Side-chain edits in a minibinder for methionine--tRNA ligase

The site on methionine--tRNA ligase poses a problem of mixed chemistry. Greasy side chains lie among polar loops and charged groups, and a binder has to cover the former without stranding the latter away from water or a partner. This 94-residue minibinder approaches the site with helices, a loop and strands. None of the designs has been made or tested, and all structures and outcomes are computed.

Target sequence: MNFGDKMDINVKLEDFQKIDMRVGKIKEVKDIEGSKNLYHLIIDLGDKEYNSVAGIANAYKKEELIGKKVIVITNLEPRKIRGILSNCMILAAVDNDKISLLTIDKDLNVGSKIF

Starting design: EPEPREISEEEYRRLVLEAEDQGINNILVILLRKLGLADVYMFKAVDASGRKVYVLAMKSRSGRYYTIAIPASLPWSEVVRRAFRAVEEVRRRR

Co-folded model of the target and the binder:
């Protein structure tokens, strides 16, 4: 077997466990100057607020986002996007141009861990 | 299968803006950024033939810029394989 020709697409449990995913709650939704598709989201994770820049403005109005519980990755290296320091990634399912945010089925506290 | 193509800084910046404007986070990009380039972006586009592709925009550590388009019709595992291969190829270029 030639390992050089086969990339291992199976994920070890220990590698998955390095990704810190939590239930967050969107507290604020702000427009980003110069963009029609991006929102600046302020997301509460219990004892901290995080910033996310997400291309969901064509799929969601601000009113339906505020208070929504979402799934976020919290341990990514921060990146500046459109002048905003983004330090978490909100998760969505995408089918062509349709976007659906991941959420919890039964209610749980902000900050609950995803396994 | 195609290899990464070198592009100008201006073209790279345009591709980065496209990726940022789509704003759909992609876990694959996080993994690709660990492979030793200065930066990597990925976004979904339509090529000249009207076919859906994933476009990678890559910045090498030496400050050169590259792109590749991967057909979106491929199985996800093959998209991943080609993306990793493209980043590795650019990393080997001086």

Each candidate is built from the best design so far, called the incumbent, and compared with it. Edits are always in the binder.

In our computational screen, Asp21Val + Phe84Tyr is predicted to weaken binding. Asp21, in the binder's first helix, forms a salt bridge with target Arg82 and a backbone hydrogen bond to target Asn37, while Phe84, in the third helix, rests on target Met7. Valine removes the charge and tyrosine adds a polar hydroxyl. The candidate has no reliable placement on the target, and either edit could be responsible.

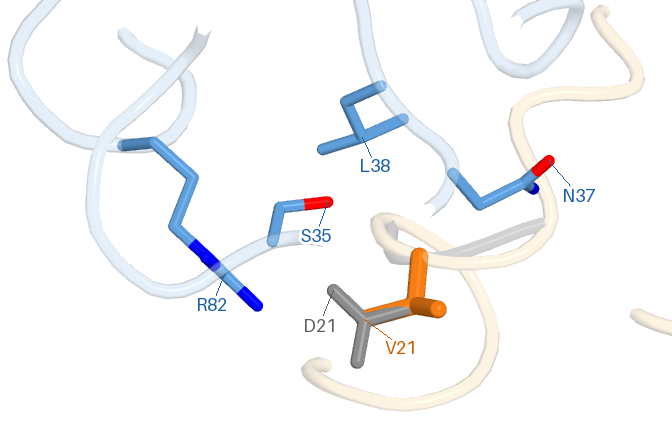
Asp21Val, overlaid on the earlier design's pose near target Asn37 and Arg82, with the old side chain gray, the new one orange and target residues blue. These views use one predicted model apiece and draw its polar contacts as dashes; the description keeps to bonds found in a majority of the models.

The Lys44Glu variant is predicted to associate less readily than the incumbent. Lys44, on the first strand, only grazes target Asn96, yet reversing its charge leaves the binding arrangement uncertain. Repulsion from nearby target Asp97 is one possible explanation.

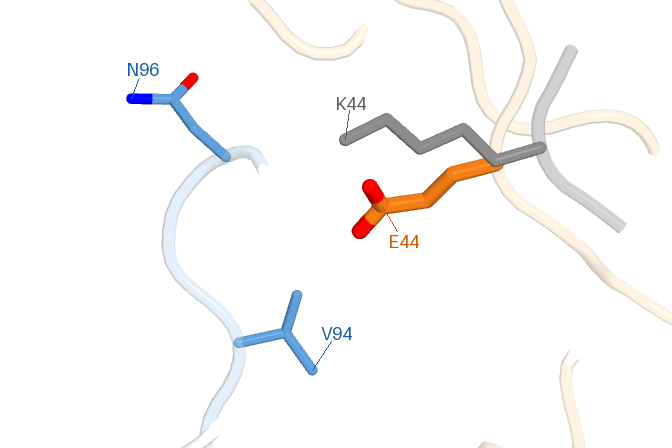
Lys44Glu beside target Val94 and Asn96.

Our model suggests that Ile24Glu + Lys44Asn hinders recognition of the target. Ile24, in the loop after the first helix, lightly touches target Gly55, Val94 and Ile99, a nonpolar setting that should suit a carboxylate poorly. Position 44 also loses its positive charge. No dependable complex emerges, and the two effects cannot be separated.

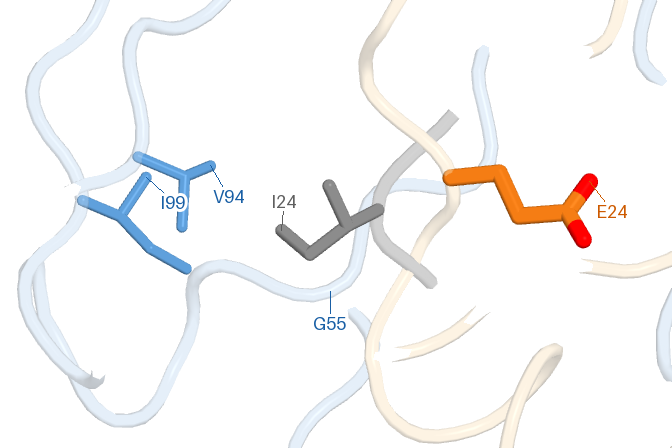
Ile24Glu among target Gly55, Val94 and Ile99.

Ile27Leu is computed to weaken binding. Ile27, in the second helix, brushes target Ile73 and Met89. Leucine is just as greasy and differs only in branching, but the candidate cannot be docked with confidence. Shape may matter here, though such light contacts do not explain the result.

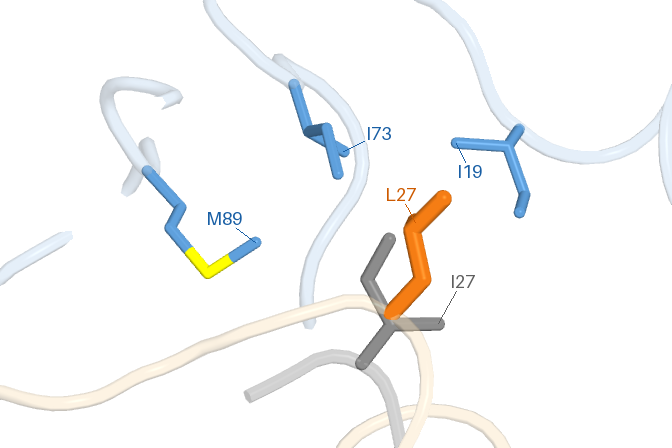
Ile27Leu near target Ile19, Ile73 and Met89.

The Lys52Tyr variant is expected to associate about as readily as the incumbent. On the second strand, lysine scarcely reaches target Asn96, whereas tyrosine lies against it. The closer fit brings no evident benefit, and the edit is not kept.

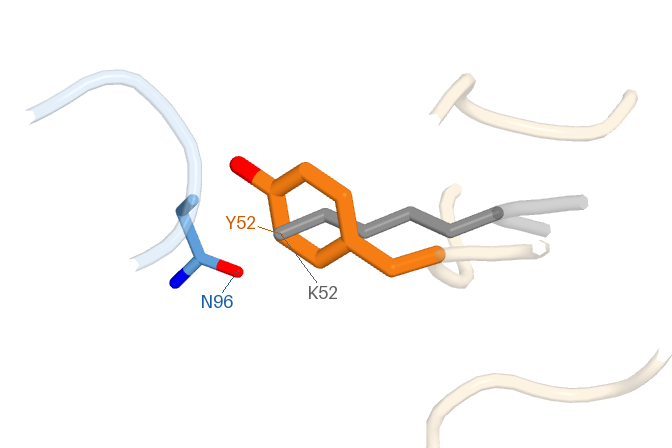
Lys52Tyr next to target Asn96.

Our model suggests that Asp39Asn impairs recognition. Asp39, on the first strand, forms a salt bridge with target Arg79. Asparagine has nearly the same shape without the charge, and the modelled pose becomes unreliable. The charge probably matters, especially as binder Arg33 also sits close to that arginine and would repel it.

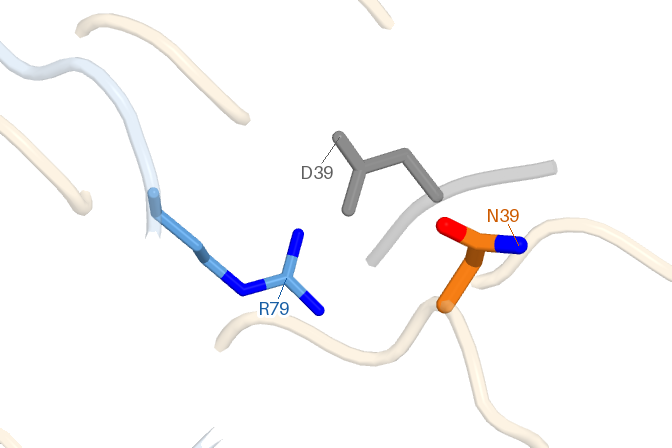
Asp39Asn facing target Arg79.

In the screen, Leu31Phe is predicted to strengthen binding. Leu31, in the second helix, has no lasting contact with the target, but the larger ring reaches target Ile19. Covering this hydrophobic surface appears to outweigh the loss of packing between binder Ile30 and target Met89. The candidate becomes the incumbent.

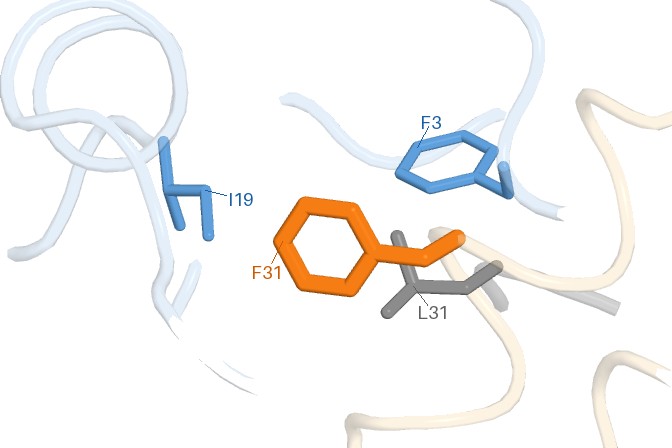
Leu31Phe with target Phe3 and Ile19.

The Asp21Glu variant is predicted to associate more readily than the incumbent. Glutamate preserves the salt bridge to target Arg82. It also hydrogen-bonds to target Ser35 and the backbone of target Lys36, and packs against target Ser35 and Leu38, although the backbone bond to target Asn37 drops out. One extra methylene seems to let the acid engage more of this loop. The edit is carried forward.

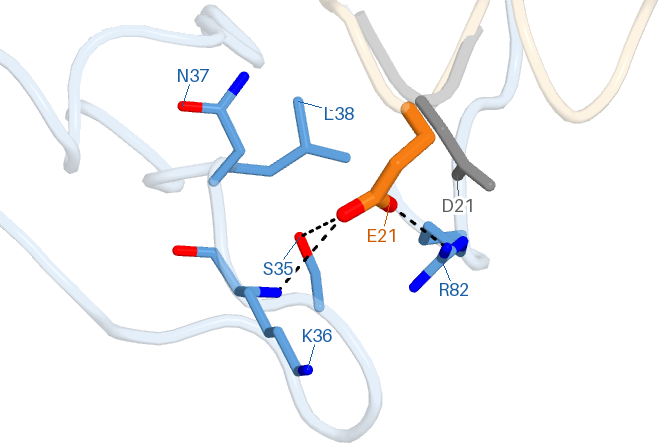
Asp21Glu among target Ser35, Lys36, Asn37, Leu38 and Arg82.

Our model suggests that Phe84Arg hinders recognition. The ring's packing on target Met7 gives way to a glancing contact with target Asp8, with no salt bridge. Elsewhere, binder Glu21 gains a hydrogen bond to the backbone of target Asn37, but binder Phe31 loses a contact with target Val11. The loss of nonpolar packing is the likely cost.

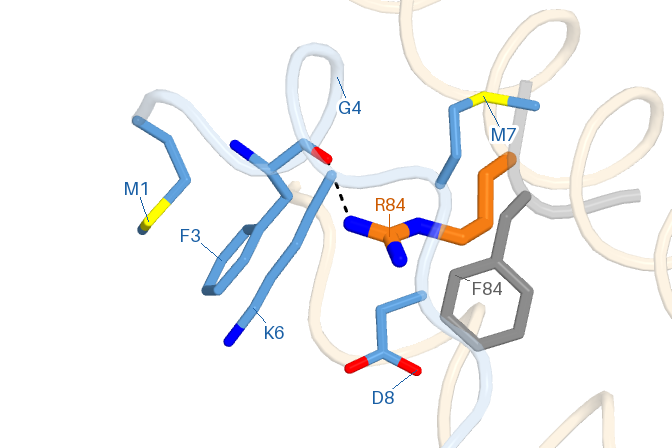
Phe84Arg near target Met1, Phe3, Met7 and Asp8.

Lys44Arg + Lys52Arg is computed to strengthen binding. Both strand positions stay positive and gain a longer side chain with a flat guanidinium tip. Arg44 settles on target Val94, and Arg52 packs against and hydrogen-bonds to target Asn96, where the lysines made little or no contact. Binder Ile24 now packs on target Ile56 and Ala92, and binder Glu21 bonds to the backbone of target Asn37, while binder Phe31 slips off target Val11. The pair enters the incumbent, with each edit's share unresolved.

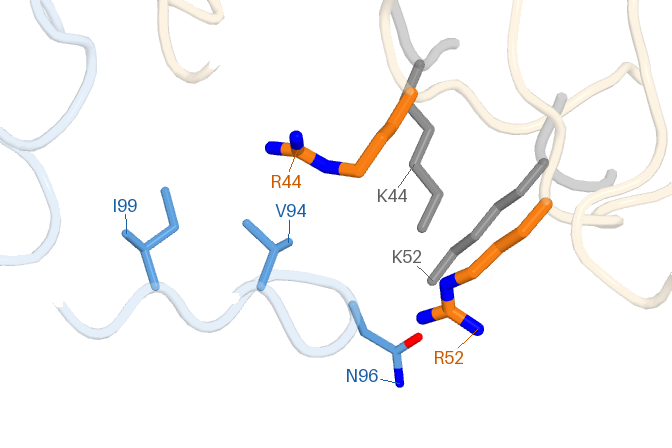
Lys44Arg + Lys52Arg beside target Val94, Asn96 and Ile99.

The Glu21Leu + Ile27Met variant is expected to associate less readily than the incumbent. Leucine merely leans on target Arg82, giving up the salt bridge and the hydrogen bonds to the target loop. Met27 adds target Ile73 to the packing on target Leu91, and binder Glu88 meets target Phe3, but binder Ile24 and Ile30 lose target Ala92 and Met89, respectively. The missing polar network is a plausible cause, though methionine may contribute.

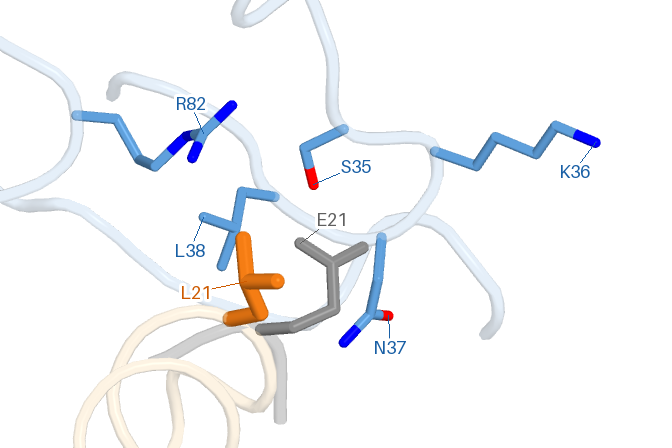
Glu21Leu among target Ser35, Lys36, Asn37, Leu38 and Arg82.

Our model suggests that Glu21Asp + Arg92Pro impairs recognition. Aspartate retains the salt bridge to target Arg82 and the backbone bond to target Asn37, but no longer reaches target Ser35 or Lys36. Binder Phe31 picks up packing on target Ile19. The result agrees with the earlier preference for glutamate, although proline, which makes no steady target contact, could also disturb the end of the third helix.

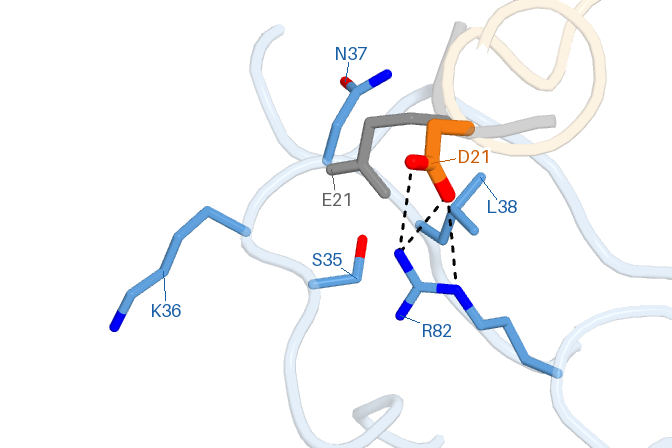
Glu21Asp with target Ser35, Lys36, Asn37 and Arg82.

In the screen, Arg92Tyr is predicted to leave binding essentially unchanged. Neither side chain holds a contact with the target from this end of the third helix, which probably explains the indifference. The incumbent keeps arginine.

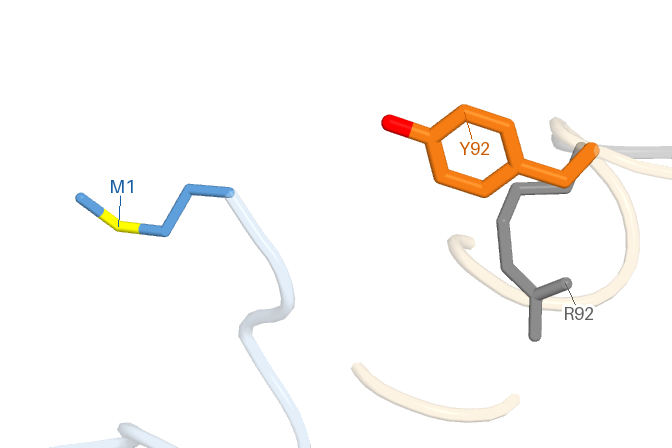
Arg92Tyr shown with target Met1.

The Arg52Met variant is predicted to associate less readily than the incumbent. Methionine is long and flexible, but lacks arginine's charge and hydrogen-bond donors, and it only skims target Asn96. Together with the tyrosine result, this suggests that position 52 benefits more from polar bonding than from bulk alone.

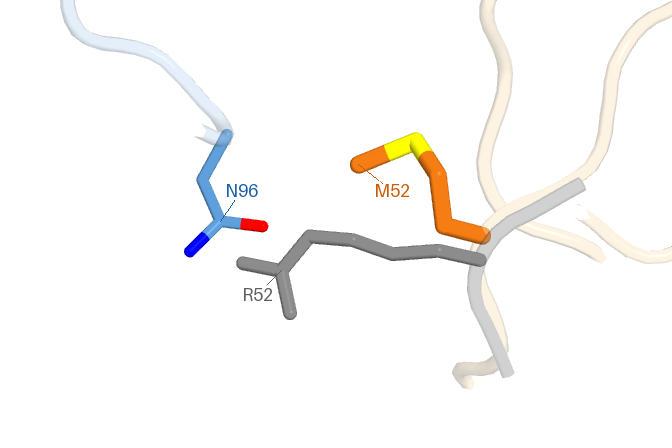
Arg52Met next to target Asn96.

Our model suggests that Arg85Phe + Glu88Lys has little effect on recognition. Both positions lie in the third helix. Position 85 has no persistent target contact before or after, and position 88 loses only a faint touch on target Met1. Neither edit is retained.

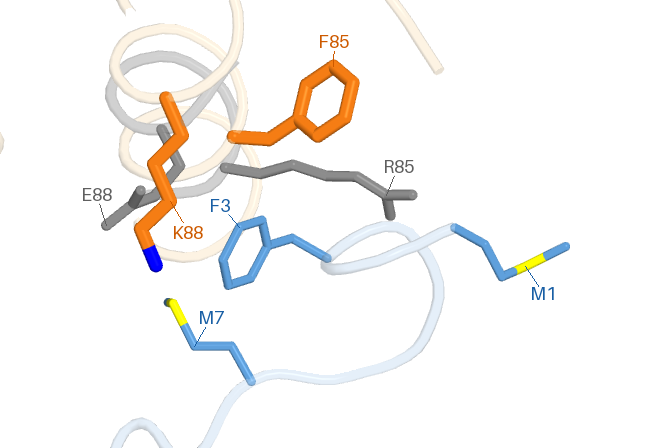
Arg85Phe + Glu88Lys near target Met1, Phe3 and Met7.

Leu17Met + Arg92Asp is computed to leave binding about the same. In the first helix, methionine grazes target Arg82 just as leucine does, and position 92 remains out of contact despite its reversed charge. A new hydrogen bond from binder Glu88 to the backbone of target Phe3 brings no clear advantage, so the incumbent stands.

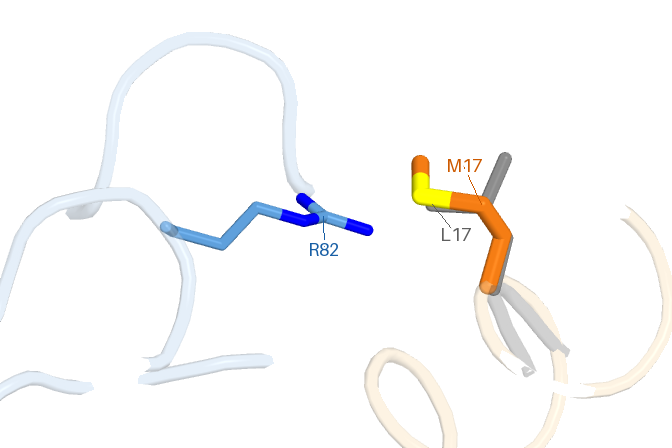
Leu17Met beside target Arg82.

The Asn25Thr + Lys34Met variant is expected to associate more readily than the incumbent. Threonine keeps the loop's packing on target Met89. Met34, in the second helix, rests on target Asp15, where lysine had no stable contact despite its complementary charge. Binder Ile30 and Phe31 gain packing on target Ile19 and Val11, respectively, while binder Glu21 trades some contacts with target Ser35, Lys36 and Asn37 for one with target Leu38. A snugger second helix may explain the gain, but neither edit is tested alone. Both are kept.

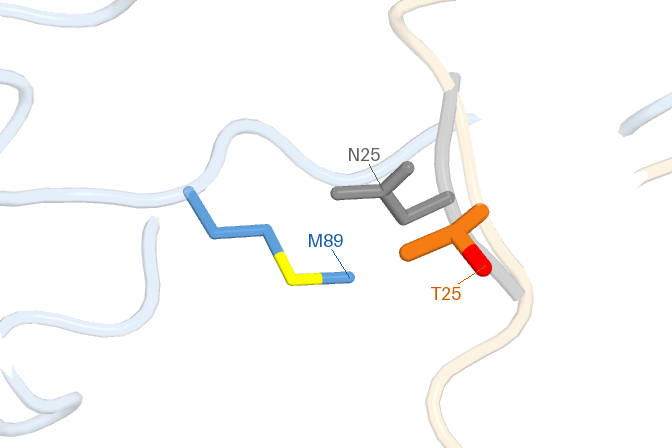
Asn25Thr against target Met89.

This last incumbent is the best design overall, combining Asp21Glu + Asn25Thr + Leu31Phe + Lys34Met + Lys44Arg + Lys52Arg. It is predicted to bind far better than the starting design, with a confidently modelled interface.

Final design: EPEPREISEEEYRRLVLEAEEQGITNILVIFLRMLGLADVYMFRAVDASGRRVYVLAMKSRSGRYYTIAIPASLPWSEVVRRAFRAVEEVRRRR

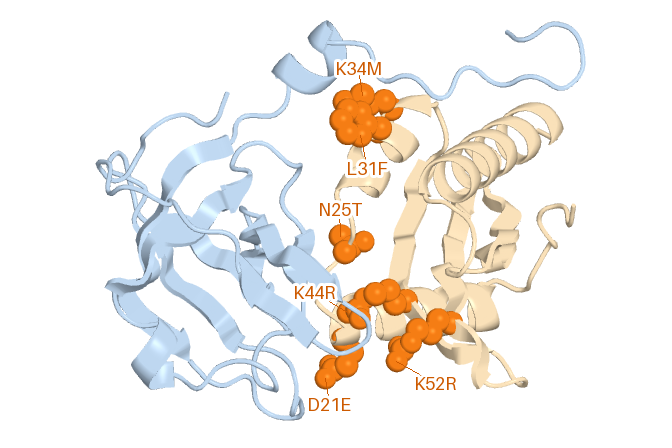
The whole final complex, with the target pale blue, the binder pale orange and side chains that differ from the start as orange spheres.

For this target, the predictions favor a hydrophobic center bordered by well-placed charges. Binder position 31 suits an aromatic ring, which ends up against target Val11, Asp15, Phe16 and Ile19, flanked by binder Ile30 and Met34. In the binder's loop, Gly23 pairs backbone to backbone with target Gly55, Ile24 covers target Ile56 and Ala92, and Thr25 meets target Met89. Around this center, the predictions favor glutamate at 21 for target Arg82 and Ser35, aspartate at 39 alongside binder Tyr41 for target Arg79, and arginines at 44 and 52 for target Val94 and Asn96.

The edits to avoid are those that neutralize either acid, put an acid at 44, remove the hydrogen-bond donors at 52 or swap Ile27 for leucine. An acid at 24 is also suspect, though tried only in combination. Phenylalanine is preferred to arginine at 84, even though its packing on target Met7 is not evident in the final model. Positions 17, 85, 88 and 92 appear to offer little gain from the side chains tried.